# Designing a minibinder against a cyanobacterial transposase family protein

The binder covers a mostly helical surface on the target, a transposase family protein from Cyanobacteriota. Here the target's amino-terminal segment meets a later stretch of its chain, placing nonpolar side chains among charged and polar ones.

Target sequence: MLNYAQVQNKPRVLQSLTGLSVDEFEQLFVSFERAWGDYLEQHHIQAPRARRYGRGRKPQLQDNWDKLLFILVYFRLYPTQEVQGFLFGIGQPQAHEWVHKLTPILNTALGYEKQLPERSPWRLERFRA

Starting binder, 68 residues: HEEEEEEEEEESEGGLSPEDLRDLFEIFLKMLEDAVKQMKEKGSSEEEILKIMRAFIRMYLKVVELSQ

Every structure and outcome here is a computed view of the interface, not an experimental measurement. Each candidate is compared with the template, the best design so far, and its substitutions carry forward only if it becomes the new template.

## Helix 2 and the preceding loop

Candidate 1 introduces p.Gly15Asn/p.Met31Arg, and the modelled interface improves greatly. In helix 2, Met31 lies against target Met1, Leu2 and Leu87. Arginine keeps Met1 and Leu87 and adds hydrogen bonds to the target backbone at Phe86 and Leu87, while binder Ile27 reaches target Gln6. Loop position 15 only grazes target Arg12 either way. Arginine's long stem and polar tip plausibly explain the gain, though neither substitution is tested alone. This becomes the template.

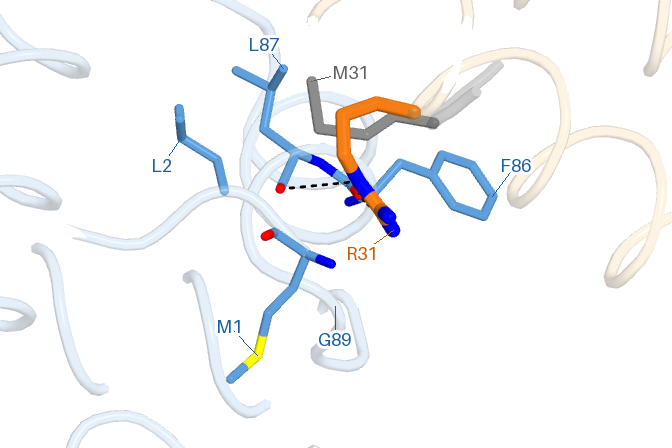
The p.Met31Arg site, old side chain gray and new orange, with target Met1, Leu2, Phe86 and Leu87 in blue. The close-ups each come from a single predicted structure, whose polar contacts are dashed; some don't hold up in repeat predictions, and the text doesn't count them.

With p.Gly14Glu/p.Lys62Val, candidate 2 leaves the modelled interface about level. Binder Glu13 and Glu14 gain backbone hydrogen bonds to target Arg12. In helix 3, valine gives up lysine's hydrogen bond to the backbone of target Leu77 and most of its packing there. Gain and loss may cancel, and the template stays.

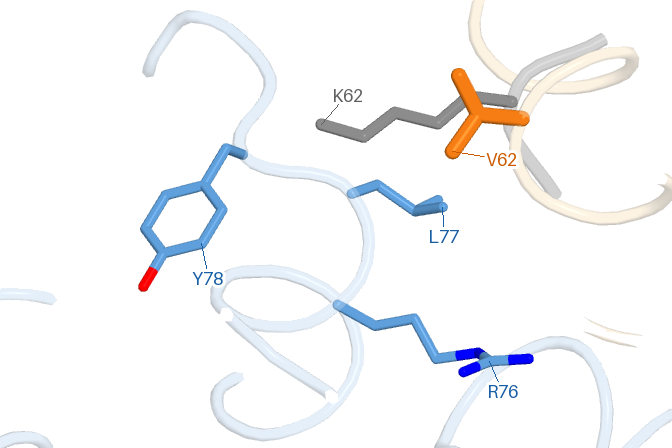
Substitution p.Lys62Val beside target Arg76, Leu77 and Tyr78.

Candidate 3 carries p.Leu16Tyr/p.Ser67Ala, and the modelled interface deteriorates sharply. In the loop, tyrosine retains target Arg12 but trades leucine's packing on target Ser16 for a hydrogen bond. Alanine, lacking a hydroxyl, loses the bond from binder Ser67 to target Arg76. Binder Phe28 also leaves target Leu87, suggesting a wider shift.

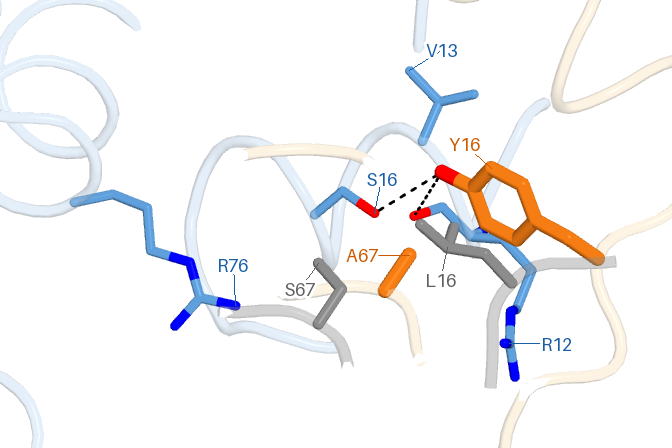
Substitutions p.Leu16Tyr/p.Ser67Ala with target Arg12, Ser16 and Arg76.

## The two helical faces

For candidate 4, p.Leu24Val/p.Ile52Arg, the deterioration is also large. The shorter valine in helix 2 contacts target Val13 instead of Leu17. Arg52 in helix 3 keeps isoleucine's partners, target Glu82 and Phe86, adding Val83 and a salt bridge to Glu82. However, binder Lys62 loses its hydrogen bond and binder Val63 leaves target Ser16. A new charge pair evidently need not improve the whole.

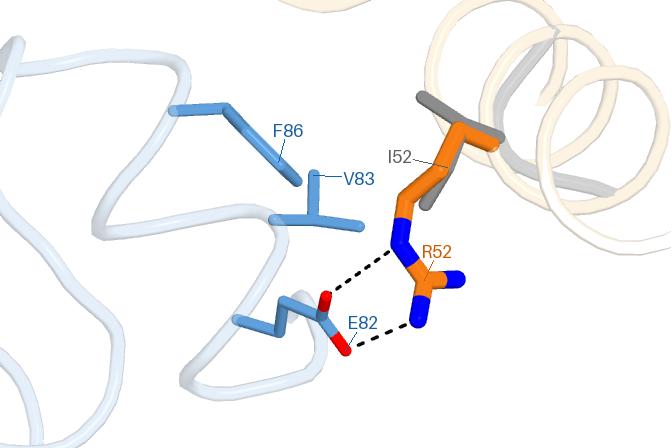
Substitution p.Ile52Arg among target Glu82, Val83 and Phe86.

The modelled interface deteriorates severely in candidate 5, p.Ile27Leu/p.Phe56Tyr. No reliable placement emerges, so only the old contacts are known: binder Ile27 on target Gln6, and binder Phe56 on target Val83, Phe86 and Leu87. A hydroxyl could be costly in that nonpolar patch, but the altered branching at position 27 may also matter.

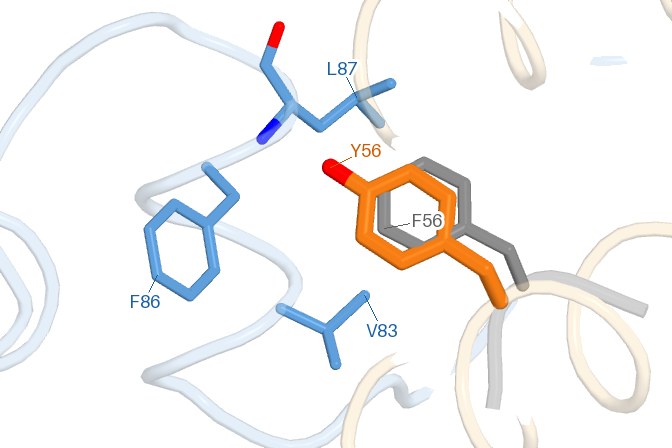
Substitution p.Phe56Tyr near target Val83, Phe86 and Leu87.

Candidate 6 makes p.Asn15Glu/p.Ser67Glu, and the modelled interface deteriorates. Binder Glu15 forms a backbone hydrogen bond to target Arg12, which asparagine only brushes. Binder Glu67 replaces serine's hydrogen bond to target Arg76 with a salt bridge, and also packs against target Ser16 and bonds to its backbone. These favorable-looking contacts do not explain the result.

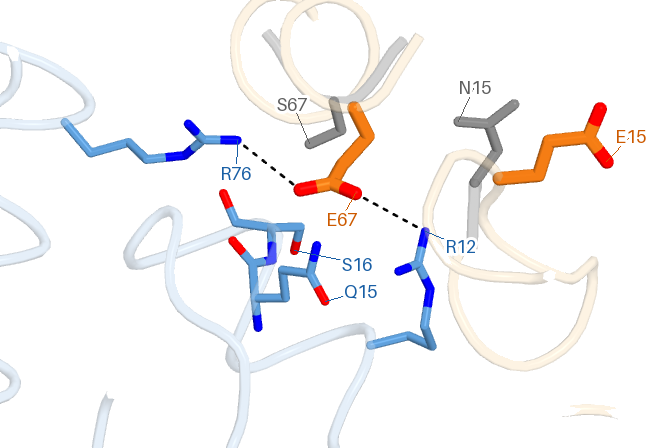
Substitutions p.Asn15Glu/p.Ser67Glu with target Arg12, Ser16 and Arg76.

In candidate 7, p.Phe28His/p.Arg31Met brings a steep deterioration. The binder cannot be placed with confidence. Histidine puts a polar ring where phenylalanine meets target Leu17 and Leu87, and methionine cannot make arginine's hydrogen bonds to the target backbone. Both are plausible costs.

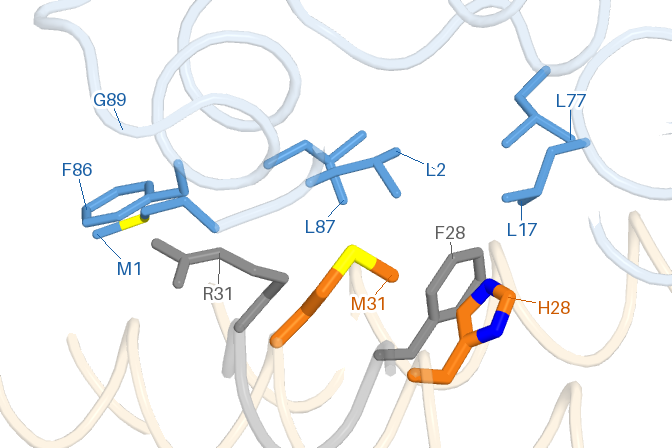
Substitutions p.Phe28His/p.Arg31Met near target Met1, Leu17, Phe86 and Leu87.

Candidate 8, p.Ile27Ser/p.Arg31Trp, has a much poorer modelled interface. Serine leaves target Gln6 and scarcely reaches Lys10. Tryptophan spreads over target Met1, Leu2, Leu17 and Leu87 and hydrogen-bonds to Gln6, but arginine's backbone bonds disappear. Binder Leu24 and Phe28 lose target Leu17 and Leu87 respectively, so the bulky ring may displace its neighbors.

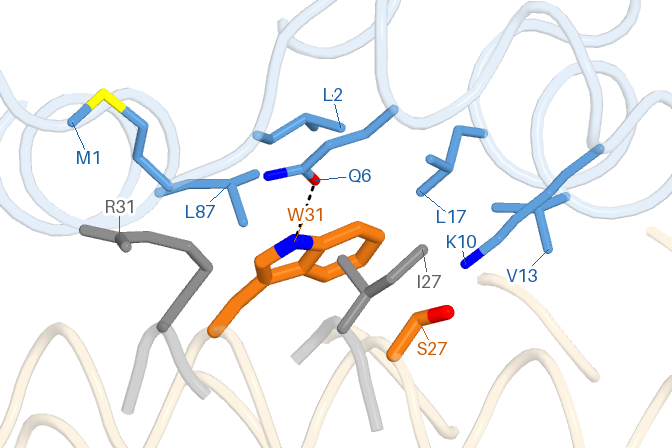
Substitutions p.Ile27Ser/p.Arg31Trp among target Met1, Leu2, Gln6, Leu17 and Leu87.

## The periphery and the contacts near the target's amino terminus

Candidate 9 tests p.Ser12Leu/p.Leu61Glu, with essentially no change in the modelled interface. Neither binder position, one in the loop and one in helix 3, holds a steady target contact before or after, which probably explains the tolerance. The template is kept.

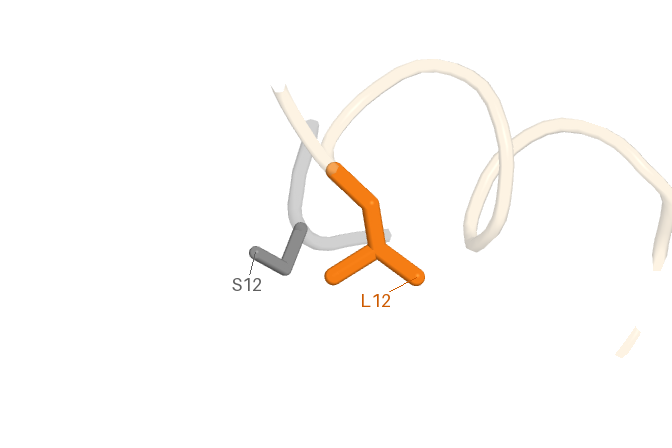
Substitution p.Ser12Leu, with no target residue close enough to draw.

Under p.Asp23Asn/p.Ile27Val, the modelled interface of candidate 10 deteriorates markedly. Asparagine removes the negative charge beside target Lys10 and loses that contact, only skimming Val13. Valine, a carbon shorter than isoleucine, leaves target Gln6 and just brushes Leu2 and Val13. Both changes appear to loosen this side of helix 2.

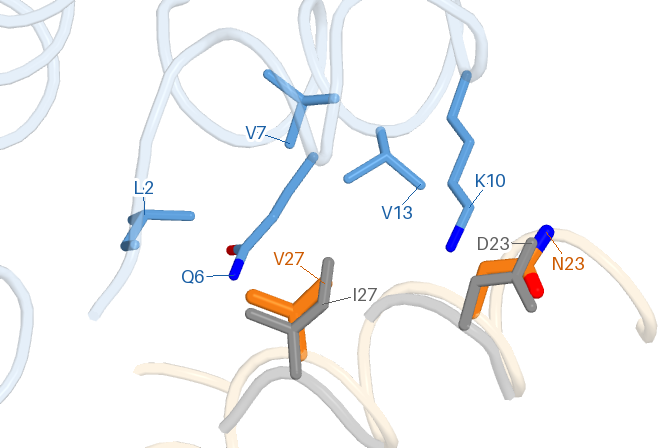
Substitutions p.Asp23Asn/p.Ile27Val near target Leu2, Gln6, Lys10 and Val13.

## Helix 3 and the loop

Candidate 11 combines p.Phe56Ala/p.Val63Gln, and the modelled interface deteriorates heavily. No dependable arrangement is found. Alanine removes the ring that covers target Val83, Phe86 and Leu87, while glutamine is longer and more polar than the valine against target Ser16 and Leu77. Lost nonpolar packing is a likely contributor.

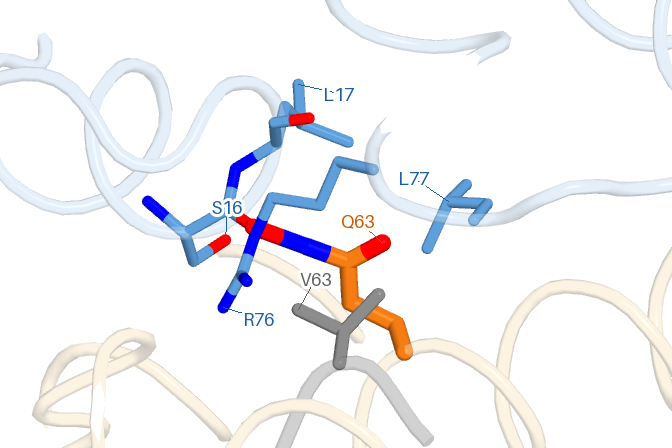
Substitution p.Val63Gln near target Ser16, Leu17, Arg76 and Leu77.

The modelled interface holds steady in candidate 12, p.Ser12Val/p.Glu13His. Binder position 12 remains out of contact, and histidine gives up only glutamate's faint touch on target Gln15. Little seems to depend on these loop side chains, and the template stands.

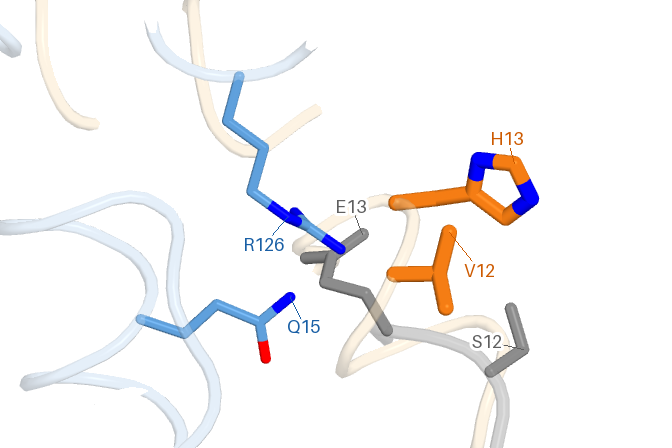
Substitutions p.Ser12Val/p.Glu13His with target Gln15 and Arg126, the old binder overlaid on the new pose.

Candidate 13 brings p.Lys51Arg/p.Val63Thr, and the modelled interface improves. Binder Lys51 has no steady partner, whereas arginine forms a salt bridge with target Glu82. Threonine, close to valine in shape but more polar, keeps target Ser16 and releases Leu77. The salt bridge is an appealing explanation, but the pair shares the credit. This is the new template.

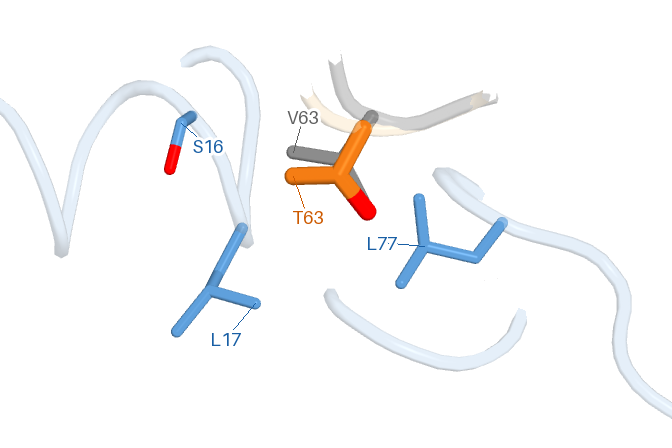
Substitution p.Val63Thr beside target Ser16, Leu17 and Leu77.

With p.Phe56Leu/p.Ser67Gln, candidate 14 performs much like the template, which is retained. Binder Phe56 now rests on target Val83 and Phe86; leucine contacts Leu87 instead. Glutamine keeps serine's current partner, target Ser16, adding Gln15 and a hydrogen bond to Arg76. Binder Met59 shifts from target Val83 and Leu87 to Pro79. Position 56 thus seems to accept a sizable aliphatic side chain, at least in this pairing.

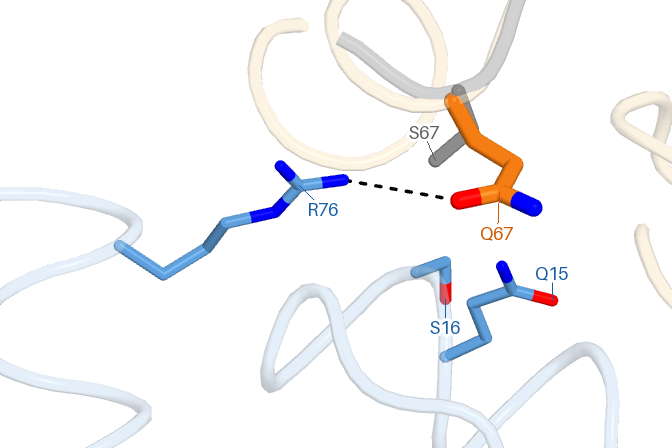
Substitution p.Ser67Gln with target Gln15, Ser16 and Arg76.

## Packing along helix 2

Candidate 15 carries p.Asp23Ala/p.Phe28Met, and the modelled interface deteriorates. Alanine still touches target Lys10, though without a complementary charge. Methionine loses phenylalanine's contact with target Leu87 and hardly meets Leu17. Binder Arg31 also loses its bonds to the target backbone, so the ring may help hold it in position.

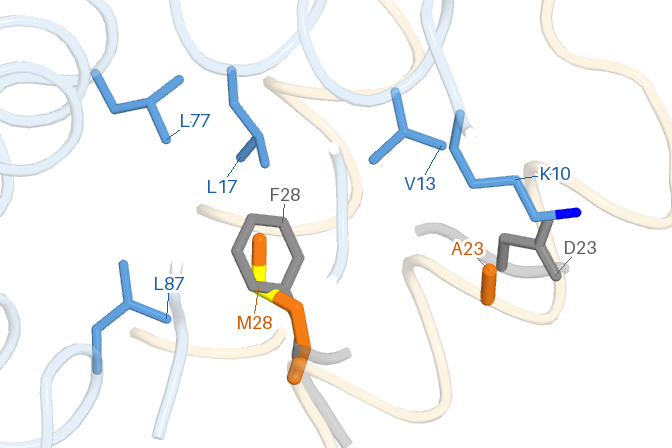
Substitutions p.Asp23Ala/p.Phe28Met near target Lys10, Leu17 and Leu87.

A large deterioration follows p.Asn15Glu/p.Ala35Phe in candidate 16. Binder position 15 loses its faint contact with target Arg12, and binder Asp20 loses its salt bridge to the same residue. Phenylalanine contacts target Phe86 as alanine does, but binder Met39 no longer reaches it. Crowding is plausible, although Glu15 also appears in an earlier setback.

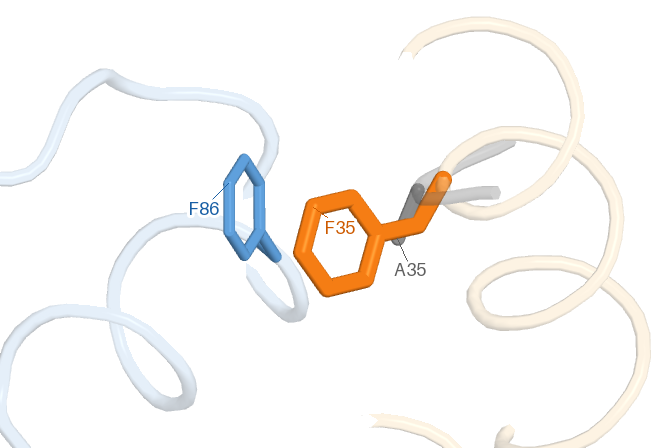
Substitution p.Ala35Phe against target Phe86.

Candidate 17, p.Ser12Gly/p.Leu24Ile, leaves the modelled interface much as it is. Glycine drops a marginal touch on target Arg12. Isoleucine moves from target Leu17 to Val13, as valine does in candidate 4, so that switch alone is unlikely to explain the earlier decline. The template is unchanged.

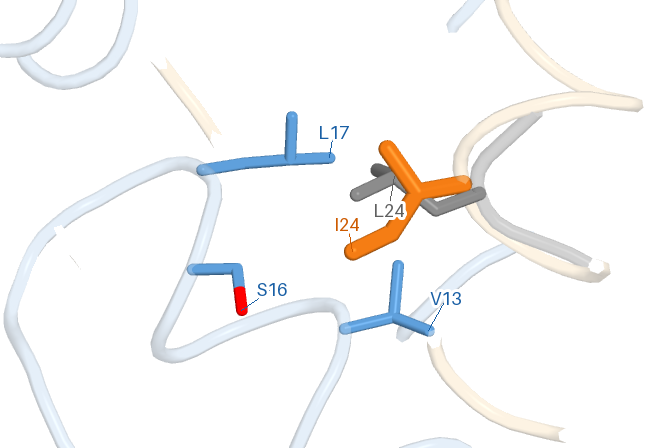
Substitution p.Leu24Ile among target Val13, Ser16 and Leu17.

## The resulting interface

The best design is candidate 13, carrying p.Gly15Asn/p.Met31Arg/p.Lys51Arg/p.Val63Thr. Its modelled interface is far better than the starting one and is predicted with confidence.

Final sequence: HEEEEEEEEEESEGNLSPEDLRDLFEIFLKRLEDAVKQMKEKGSSEEEILRIMRAFIRMYLKTVELSQ

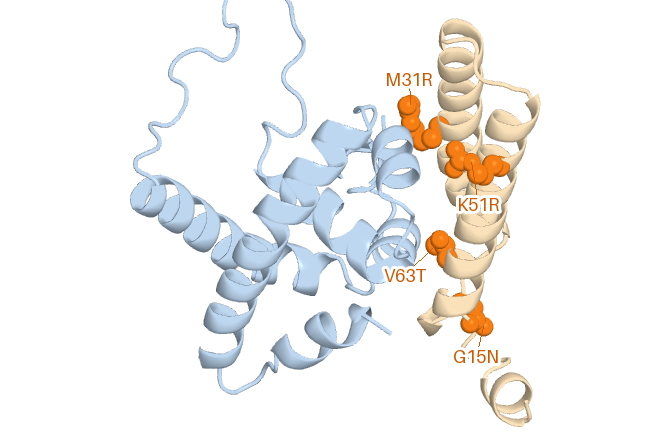
The final complex, target pale blue and binder pale orange, with side chains that differ from the start as orange spheres.

The predictions favor a nonpolar center over target Leu17, Leu77, Val83, Phe86 and Leu87. The binder supplies it through Phe28, Ile52 and Met59, leucine or isoleucine at 24, phenylalanine or possibly leucine at 56, and a small Ala35 beside Met39. Binder Ile27 covers target Gln6, and binder Leu16 lies on target Arg12 and Ser16.

Around this center, the models favor binder Arg31 bonding to the backbone of target Phe86 and Leu87, Arg51 pairing with target Glu82, and Asp20 and Asp23 facing target Arg12 and Lys10. A compact threonine at binder position 63 suits target Ser16, while binder positions 12, 13 and 61 appear permissive.

Because substitutions come in pairs, the cautions are provisional. The predictions argue against replacing binder Ile27, Phe28 or Arg31, removing the charge at 23, adding bulk at 16 or 35, using alanine or tyrosine at 56, and placing glutamate at 15. Extra polar contacts are best not pursued at the expense of existing packing.